Biochemist: The target is a DUF7674 family protein from Olsenella.

Target sequence: MLLEVFRSKESELNEGLLGSFPEIKSEFESYVSWQDGMETGAFLTYGDVFRSHVERALTTGDSVFHERTADFIENLFLTGDDYATSVVYVGVLEGLKADCDNEKVRAFLKPVTRKQFEELVY

Starting binder: SLLQLLRGRKGAKEFMSALESLEKAIRHDRATDADADRLRRAAEALGLPETQEVFEQAYRDFVEAQEAARS

This is the structural model for those sequences.
Amino acid sequence: MLLEVFRSKESELNEGLLGSFPEIKSEFESYVSWQDGMETGAFLTYGDVFRSHVERALTTGDSVFHERTADFIENLFLTGDDYATSVVYVGVLEGLKADCDNEKVRAFLKPVTRKQFEELVY
Amino acid sequence: SLLQLLRGRKGAKEFMSALESLEKAIRHDRATDADADRLRRAAEALGLPETQEVFEQAYRDFVEAQEAARS
Repeated sequence: MLLEVFRSKESELNEGLLGSFPEIKSEFESYVSWQDGMETGAFLTYGDVFRSHVERALTTGDSVFHERTADFIENLFLTGDDYATSVVYVGVLEGLKADCDNEKVRAFLKPVTRKQFEELVY
Repeated sequence: SLLQLLRGRKGAKEFMSALESLEKAIRHDRATDADADRLRRAAEALGLPETQEVFEQAYRDFVEAQEAARS
């Protein structure tokens, strides 16, 4: 059933996010406290919490955060997992393309991610 | 797949967010009419037959969960 397909994947994605970006933990925990905790949908956590940190890092010029983001997202695309790649594509990349300087975003992305970003028709 | 269909469509994030929220609410026996209404509106905003079918299935699951809770 479609609804049940997402259940175990969002917890894995949320754990992976906090493992790679422990500095977002406080905002992450505040965001999910009224929802399902670590089982909160990854389109929500990546789309609202993670993406906002990426956008702030672009504004402040935090190149270390950008490099970490680029590696993390590239690794998710390389898994080939439909849920994980869609969370990044729909939750993160579409928002970055809409709201940020696209050349700055493109410049820090790794090859697979950059191709997906460039293919957005947005 | 549904996920591939939604890529690049305005409203895709809200639809997936509403679907995940309703699914989690059903699983934890706390789904409300507001959860279902959010997904219905998101599906209507996309206007795709595929997202309407997903909403209709999710709505049947919601109703079934509500009936089970009354027993």

Structural biologist: All the structures and binding effects we discuss are computed predictions, not measurements.

Biochemist: Is predicted binding worse or better with L2D+E20L, in the binder's first and second helices?

Structural biologist: The starting binder has no reliable pose, so neither old residue has known partners. Predicted binding is worse, and with the variant also unplaced, contacts can't say why.

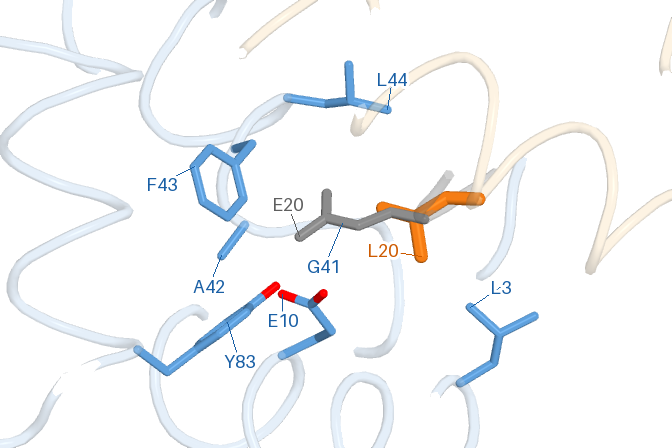
Close-up of E20L near target E10, F43 and Y83, with the old side chain gray, the new one orange and target residues blue. Dashes in these pictures mark polar contacts in a single prediction; the text goes by what most predictions agree on, which may be fewer bonds.

Biochemist: Does L6G, in the starting binder's first helix, give a tighter hold?

Structural biologist: Seemingly not; the modelled grip loosens. Neither version docks convincingly, though glycine may destabilize the helix.

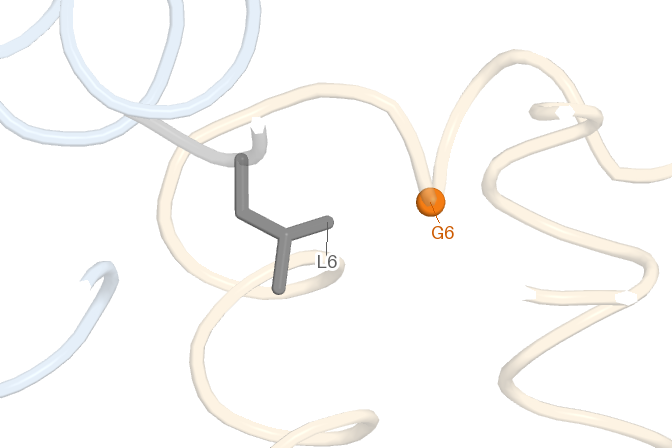
Close-up of L6G, the old binder laid onto the new pose, with no target residue near enough to draw.

Biochemist: Is K13F, in the still unplaced second helix, expected to enhance or reduce affinity?

Structural biologist: Expected to enhance it. A credible pose appears, with binder F13 against target F43, G47 and G91. Glycines leave room on a helix surface, which a flat, nonpolar ring probably fills well. This becomes the best design so far.

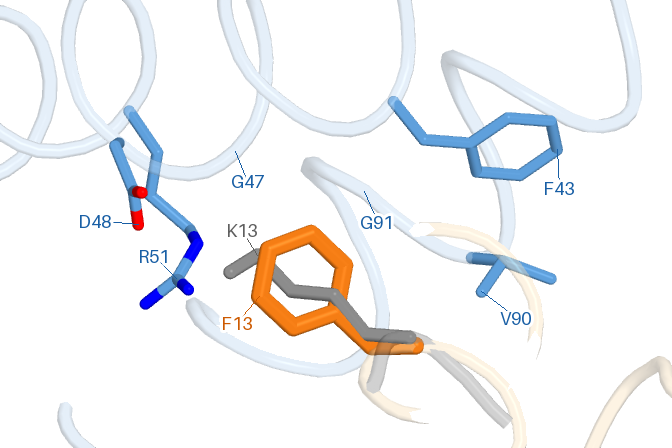
Close-up of K13F with target F43, G47, V90 and G91.

Biochemist: Binder L2 and Q4 only graze target L2 and D82, respectively. Might L2I+Q4R make a weaker binder?

Structural biologist: Not weaker; predicted stronger, in fact. Binder I2 still just grazes, but R4 forms a salt bridge with target D82, whose backbone also gains a hydrogen bond from binder R7. Charge pairing is the likely reason, though neither edit is isolated. Both carry forward.

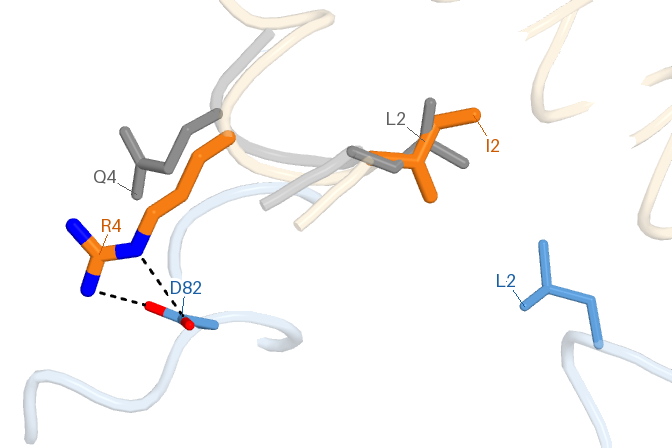
Close-up of L2I+Q4R with target L2 and D82.

Biochemist: Binder F13 now rests on target G47, V90 and G91, while K24 pairs with target E10 and touches D36 and E39. Does F13K+K24A disrupt association?

Structural biologist: Yes, in the prediction. Binder K13 pairs with target D48, but sits near positive R51 and loses V90 and G91. A24 gives up the E10 salt bridge. Either loss could matter.

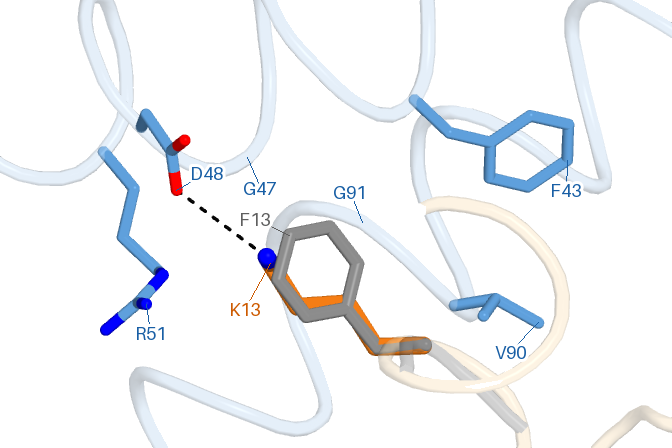
Close-up of F13K with target G47, D48, R51 and V90.

Biochemist: Binder G8, in a loop, hydrogen-bonds through its backbone to target E94; A12 touches target V90, and S21 brushes L44. Is binding worse or better with G8Y+A12L+S21W?

Structural biologist: Predicted to be far worse, with no dependable pose. Three larger side chains may crowd the interface, but I can't single one out.

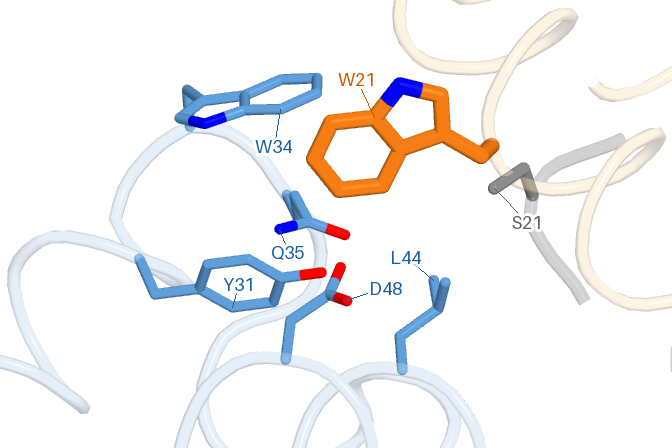
Close-up of S21W with target W34, Q35 and L44.

Biochemist: Binder R7 contacts target D82, S86 and Y89. Binder E20 hydrogen-bonds to target Y83 and the backbone of A42, F43 and L44, and K24 pairs with E10. Does R7A+E20Y+K24E hold on more tightly?

Structural biologist: Seemingly not; the predicted grip loosens greatly and the pose is lost. The edits plausibly remove several polar anchors while putting an acid near target E10 and D36.

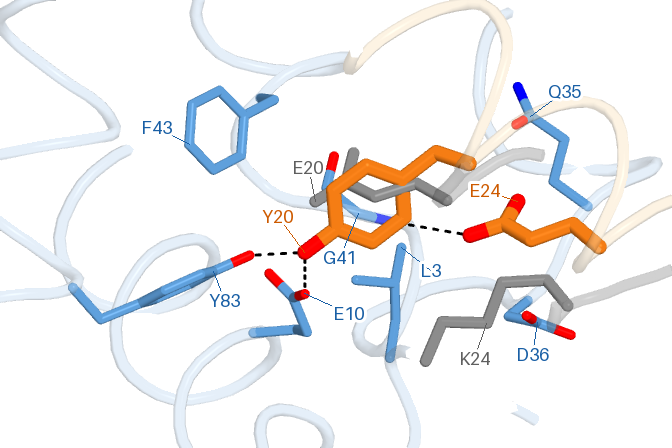
Close-up of E20Y+K24E with target E10, D36, F43 and Y83.

Biochemist: Binder E23 lies against target M1, L2 and L3, hydrogen-bonding to the backbone of the latter two. Should E23R enhance or reduce affinity?

Structural biologist: Expected to reduce it sharply, leaving no trustworthy pose. Glutamate can accept hydrogen bonds from backbone amides at the start of the target chain. Arginine cannot, and target R7 may repel it.

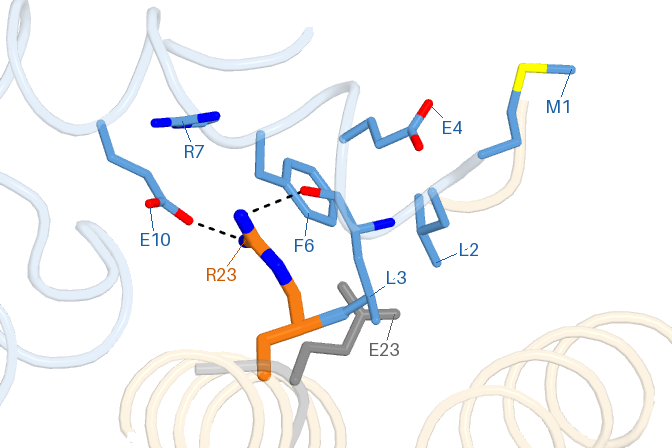
Close-up of E23R with target M1, L2, L3 and R7.

Biochemist: Binder G8 bonds to target E94, F13 covers G47, V90 and G91, and E20 bonds to the backbone around F43. Could G8Q+F13M+E20F weaken the binder?

Structural biologist: Yes, it is predicted weaker. Binder Q8 keeps the E94 bond and adds target Y89 and L120. However, M13 leaves the glycines, and F20 packs without hydrogen bonds. Those losses probably outweigh the gains.

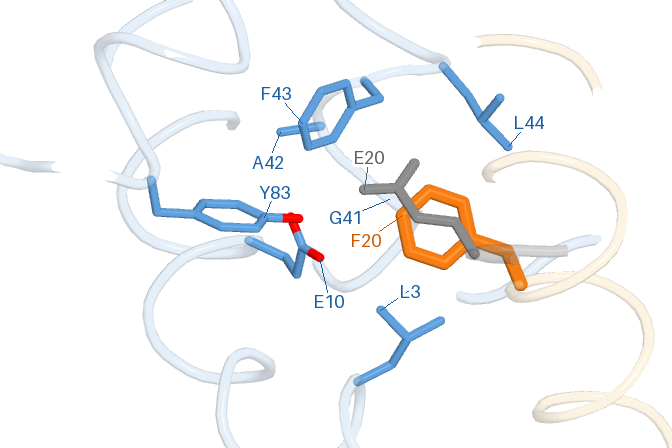
Close-up of E20F with target A42, F43, L44 and Y83.

Biochemist: Binder R4 and R7 both engage target D82, and F13 sits on the glycines. Does R4M+R7K+F13R disrupt association?

Structural biologist: Yes, severely in the model, with no reliable pose left. Methionine can't form the salt bridge, lysine offers fewer hydrogen bonds, and arginine brings charge to a nonpolar patch. Any could contribute.

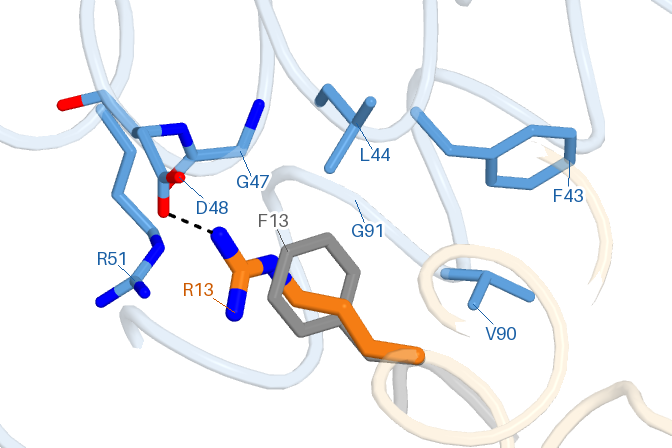
Close-up of F13R with target F43, G47, R51 and V90.

Biochemist: Beyond F13 on the glycines, binder M16 contacts target L3 and F43, and H28 packs and hydrogen-bonds with D36. Is binding worse or better with F13M+M16Y+H28Y?

Structural biologist: Worse, by prediction. Binder Y28 keeps the hydrogen bond, but M13 again leaves the glycines and Y16 trades target L3 for V90. Poorer nonpolar fit is a reasonable guess.

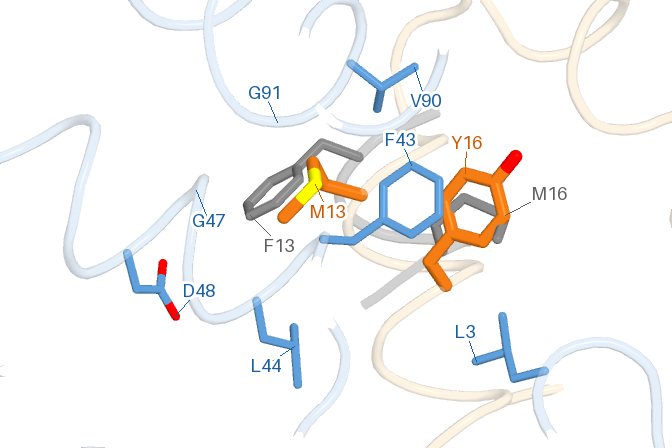
Close-up of F13M+M16Y with target L3, F43, G47 and V90.

Biochemist: Binder S17 skims target L44, while E20 and E23 both bond to target backbone. Does S17Q+E20A+E23L grip more tightly?

Structural biologist: Seemingly not; the computed grip is much looser and the placement uncertain. Alanine and leucine side chains can't hydrogen-bond, so two anchors presumably go at once.

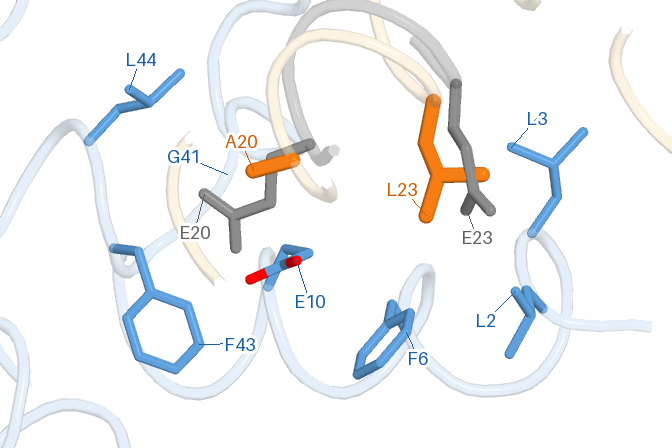
Close-up of E20A+E23L with target L2, L3, F43 and L44.

Biochemist: Binder R4 pairs with target D82, and M16 touches L3 and F43. Is R4S+M16F expected to enhance or reduce affinity?

Structural biologist: Expected to reduce it. Binder S4 hardly reaches D82, and F16 keeps F43 but loses L3. The missing salt bridge may matter, as may a rigid ring replacing flexible methionine.

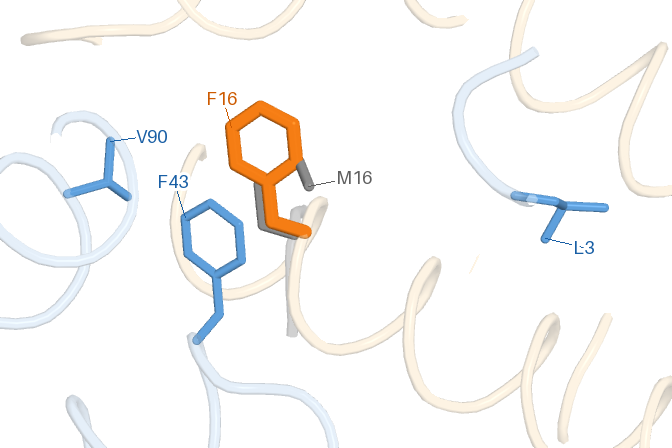
Close-up of M16F with target L3, F43 and V90.

Biochemist: Binder R7 spans target D82, S86 and Y89, L19 touches L3, and H28 bonds to D36. Would R7Q+L19V+H28I give a weaker binder?

Structural biologist: Yes, far weaker in the prediction, and without a credible pose. Shorter side chains at 7 and 19 may fall short of their partners, and isoleucine can't hydrogen-bond to D36.

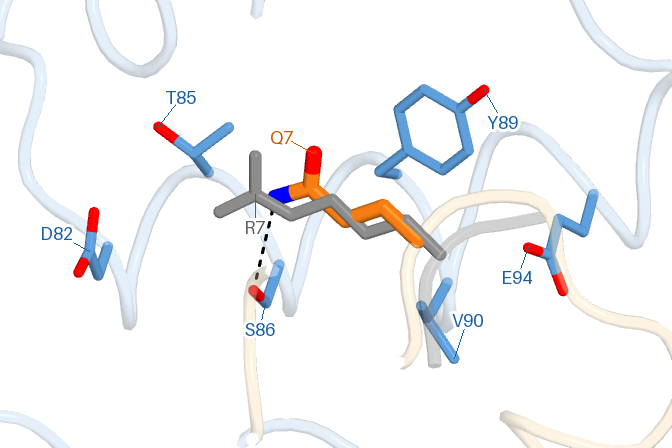
Close-up of R7Q with target D82, S86 and Y89.

Biochemist: Does G8R alone, where the binder's backbone bonds to target E94, disrupt association?

Structural biologist: Yes, predicted association suffers and the pose becomes uncertain, despite the nearby acid. Glycine may suit the loop's shape, though glutamine kept that bond earlier, so the cause is unclear.

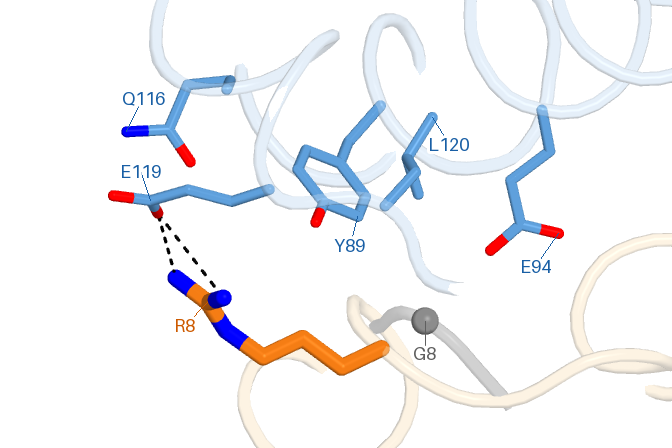
Close-up of G8R with target Y89, E94 and E119.

Biochemist: Binder L6 grazes target V90 and E94, R7 bonds to D82 and S86, and E20 bonds around F43, close to acidic E10. Is binding worse or better with L6K+R7N+E20K?

Structural biologist: Much worse, as modelled, with no firm pose. Lysine at 20 might complement E10 but can't accept hydrogen bonds, and asparagine lacks arginine's reach.

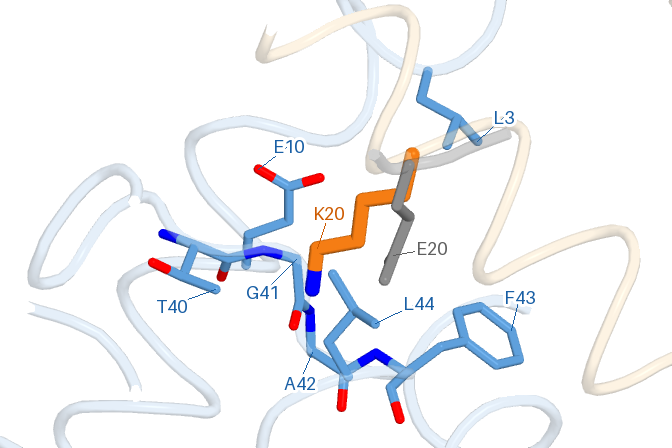
Close-up of E20K, the variant laid onto the earlier design's pose, with target E10, A42 and F43.

Biochemist: Binder E20 sits near target E10, K24 pairs with that acid, and D61, in the fourth helix, touches target M1. Does E20Q+K24S+D61S hold on more tightly?

Structural biologist: Seemingly yes; the predicted grip is far tighter. Binder Q20 hydrogen-bonds to E10 while keeping bonds to Y83 and the F43 backbone. S24 bonds to target D36, binder R27 gains a salt bridge there, and S61 scarcely meets M1. Turning repulsion into a hydrogen bond probably helps, though the edits share the credit. This is now the best design so far.

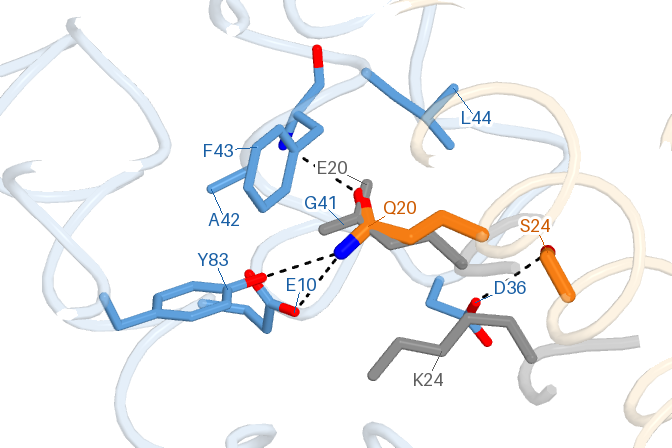
Close-up of E20Q+K24S with target E10, D36, F43 and Y83.

Biochemist: Binder L3, in the first helix, nestles against target F6, F43, Y83 and S86. Should L3V enhance or reduce affinity?

Structural biologist: Expected to do neither. Valine loses F6 but keeps the rest and adds a backbone hydrogen bond to S86, perhaps an even trade. Leucine stays.

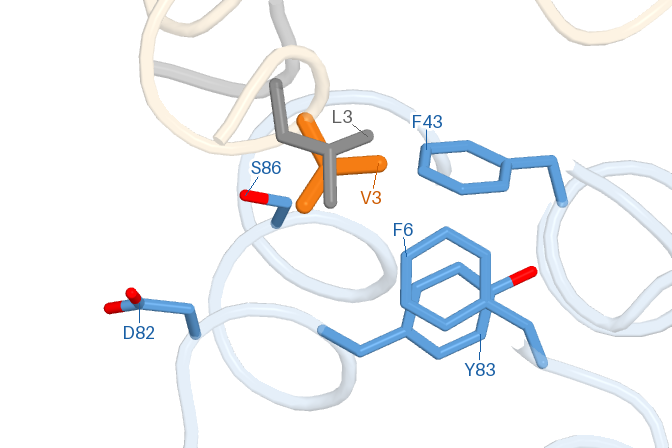
Close-up of L3V with target F6, F43, Y83 and S86.

Biochemist: Which design is best overall?

Structural biologist: The one carrying L2I+Q4R+K13F+E20Q+K24S+D61S, which has a confident pose and is predicted to bind far better than the start.

Final binder: SILRLLRGRKGAFEFMSALQSLESAIRHDRATDADADRLRRAAEALGLPETQEVFEQAYRSFVEAQEAARS

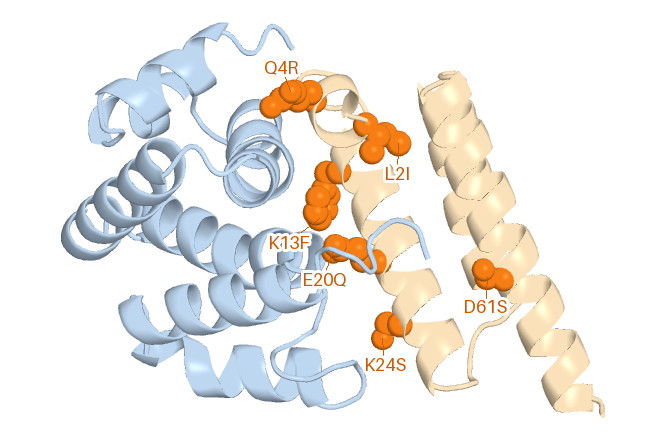
The final complex, target pale blue and binder pale orange, with side chains that differ from the start as orange spheres.

Biochemist: What does this target want from a binder?

Structural biologist: The predictions favor a nonpolar center: phenylalanine at binder 13 over target G47, V90 and G91, methionine at 16 and leucine at 19 against target L3, and leucine or valine at 3 against F43 and Y83.

Around it, they favor arginines at binder 4 and 7 for target D82, glycine at 8 beside E94, and glutamate at 23 by the target's N-terminus. Position 20 does best with glutamine, a neutral donor and acceptor between target E10, Y83 and the F43 backbone, while binder S24, R27 and H28 surround target D36.

They disfavor positive charge at 13 or 23, arginine at 8, shorter side chains at 7, and nonpolar or aromatic residues at 20. Many of these preferences come from combined edits, so the single-edit results at 3, 8, 13 and 23 are the clearest.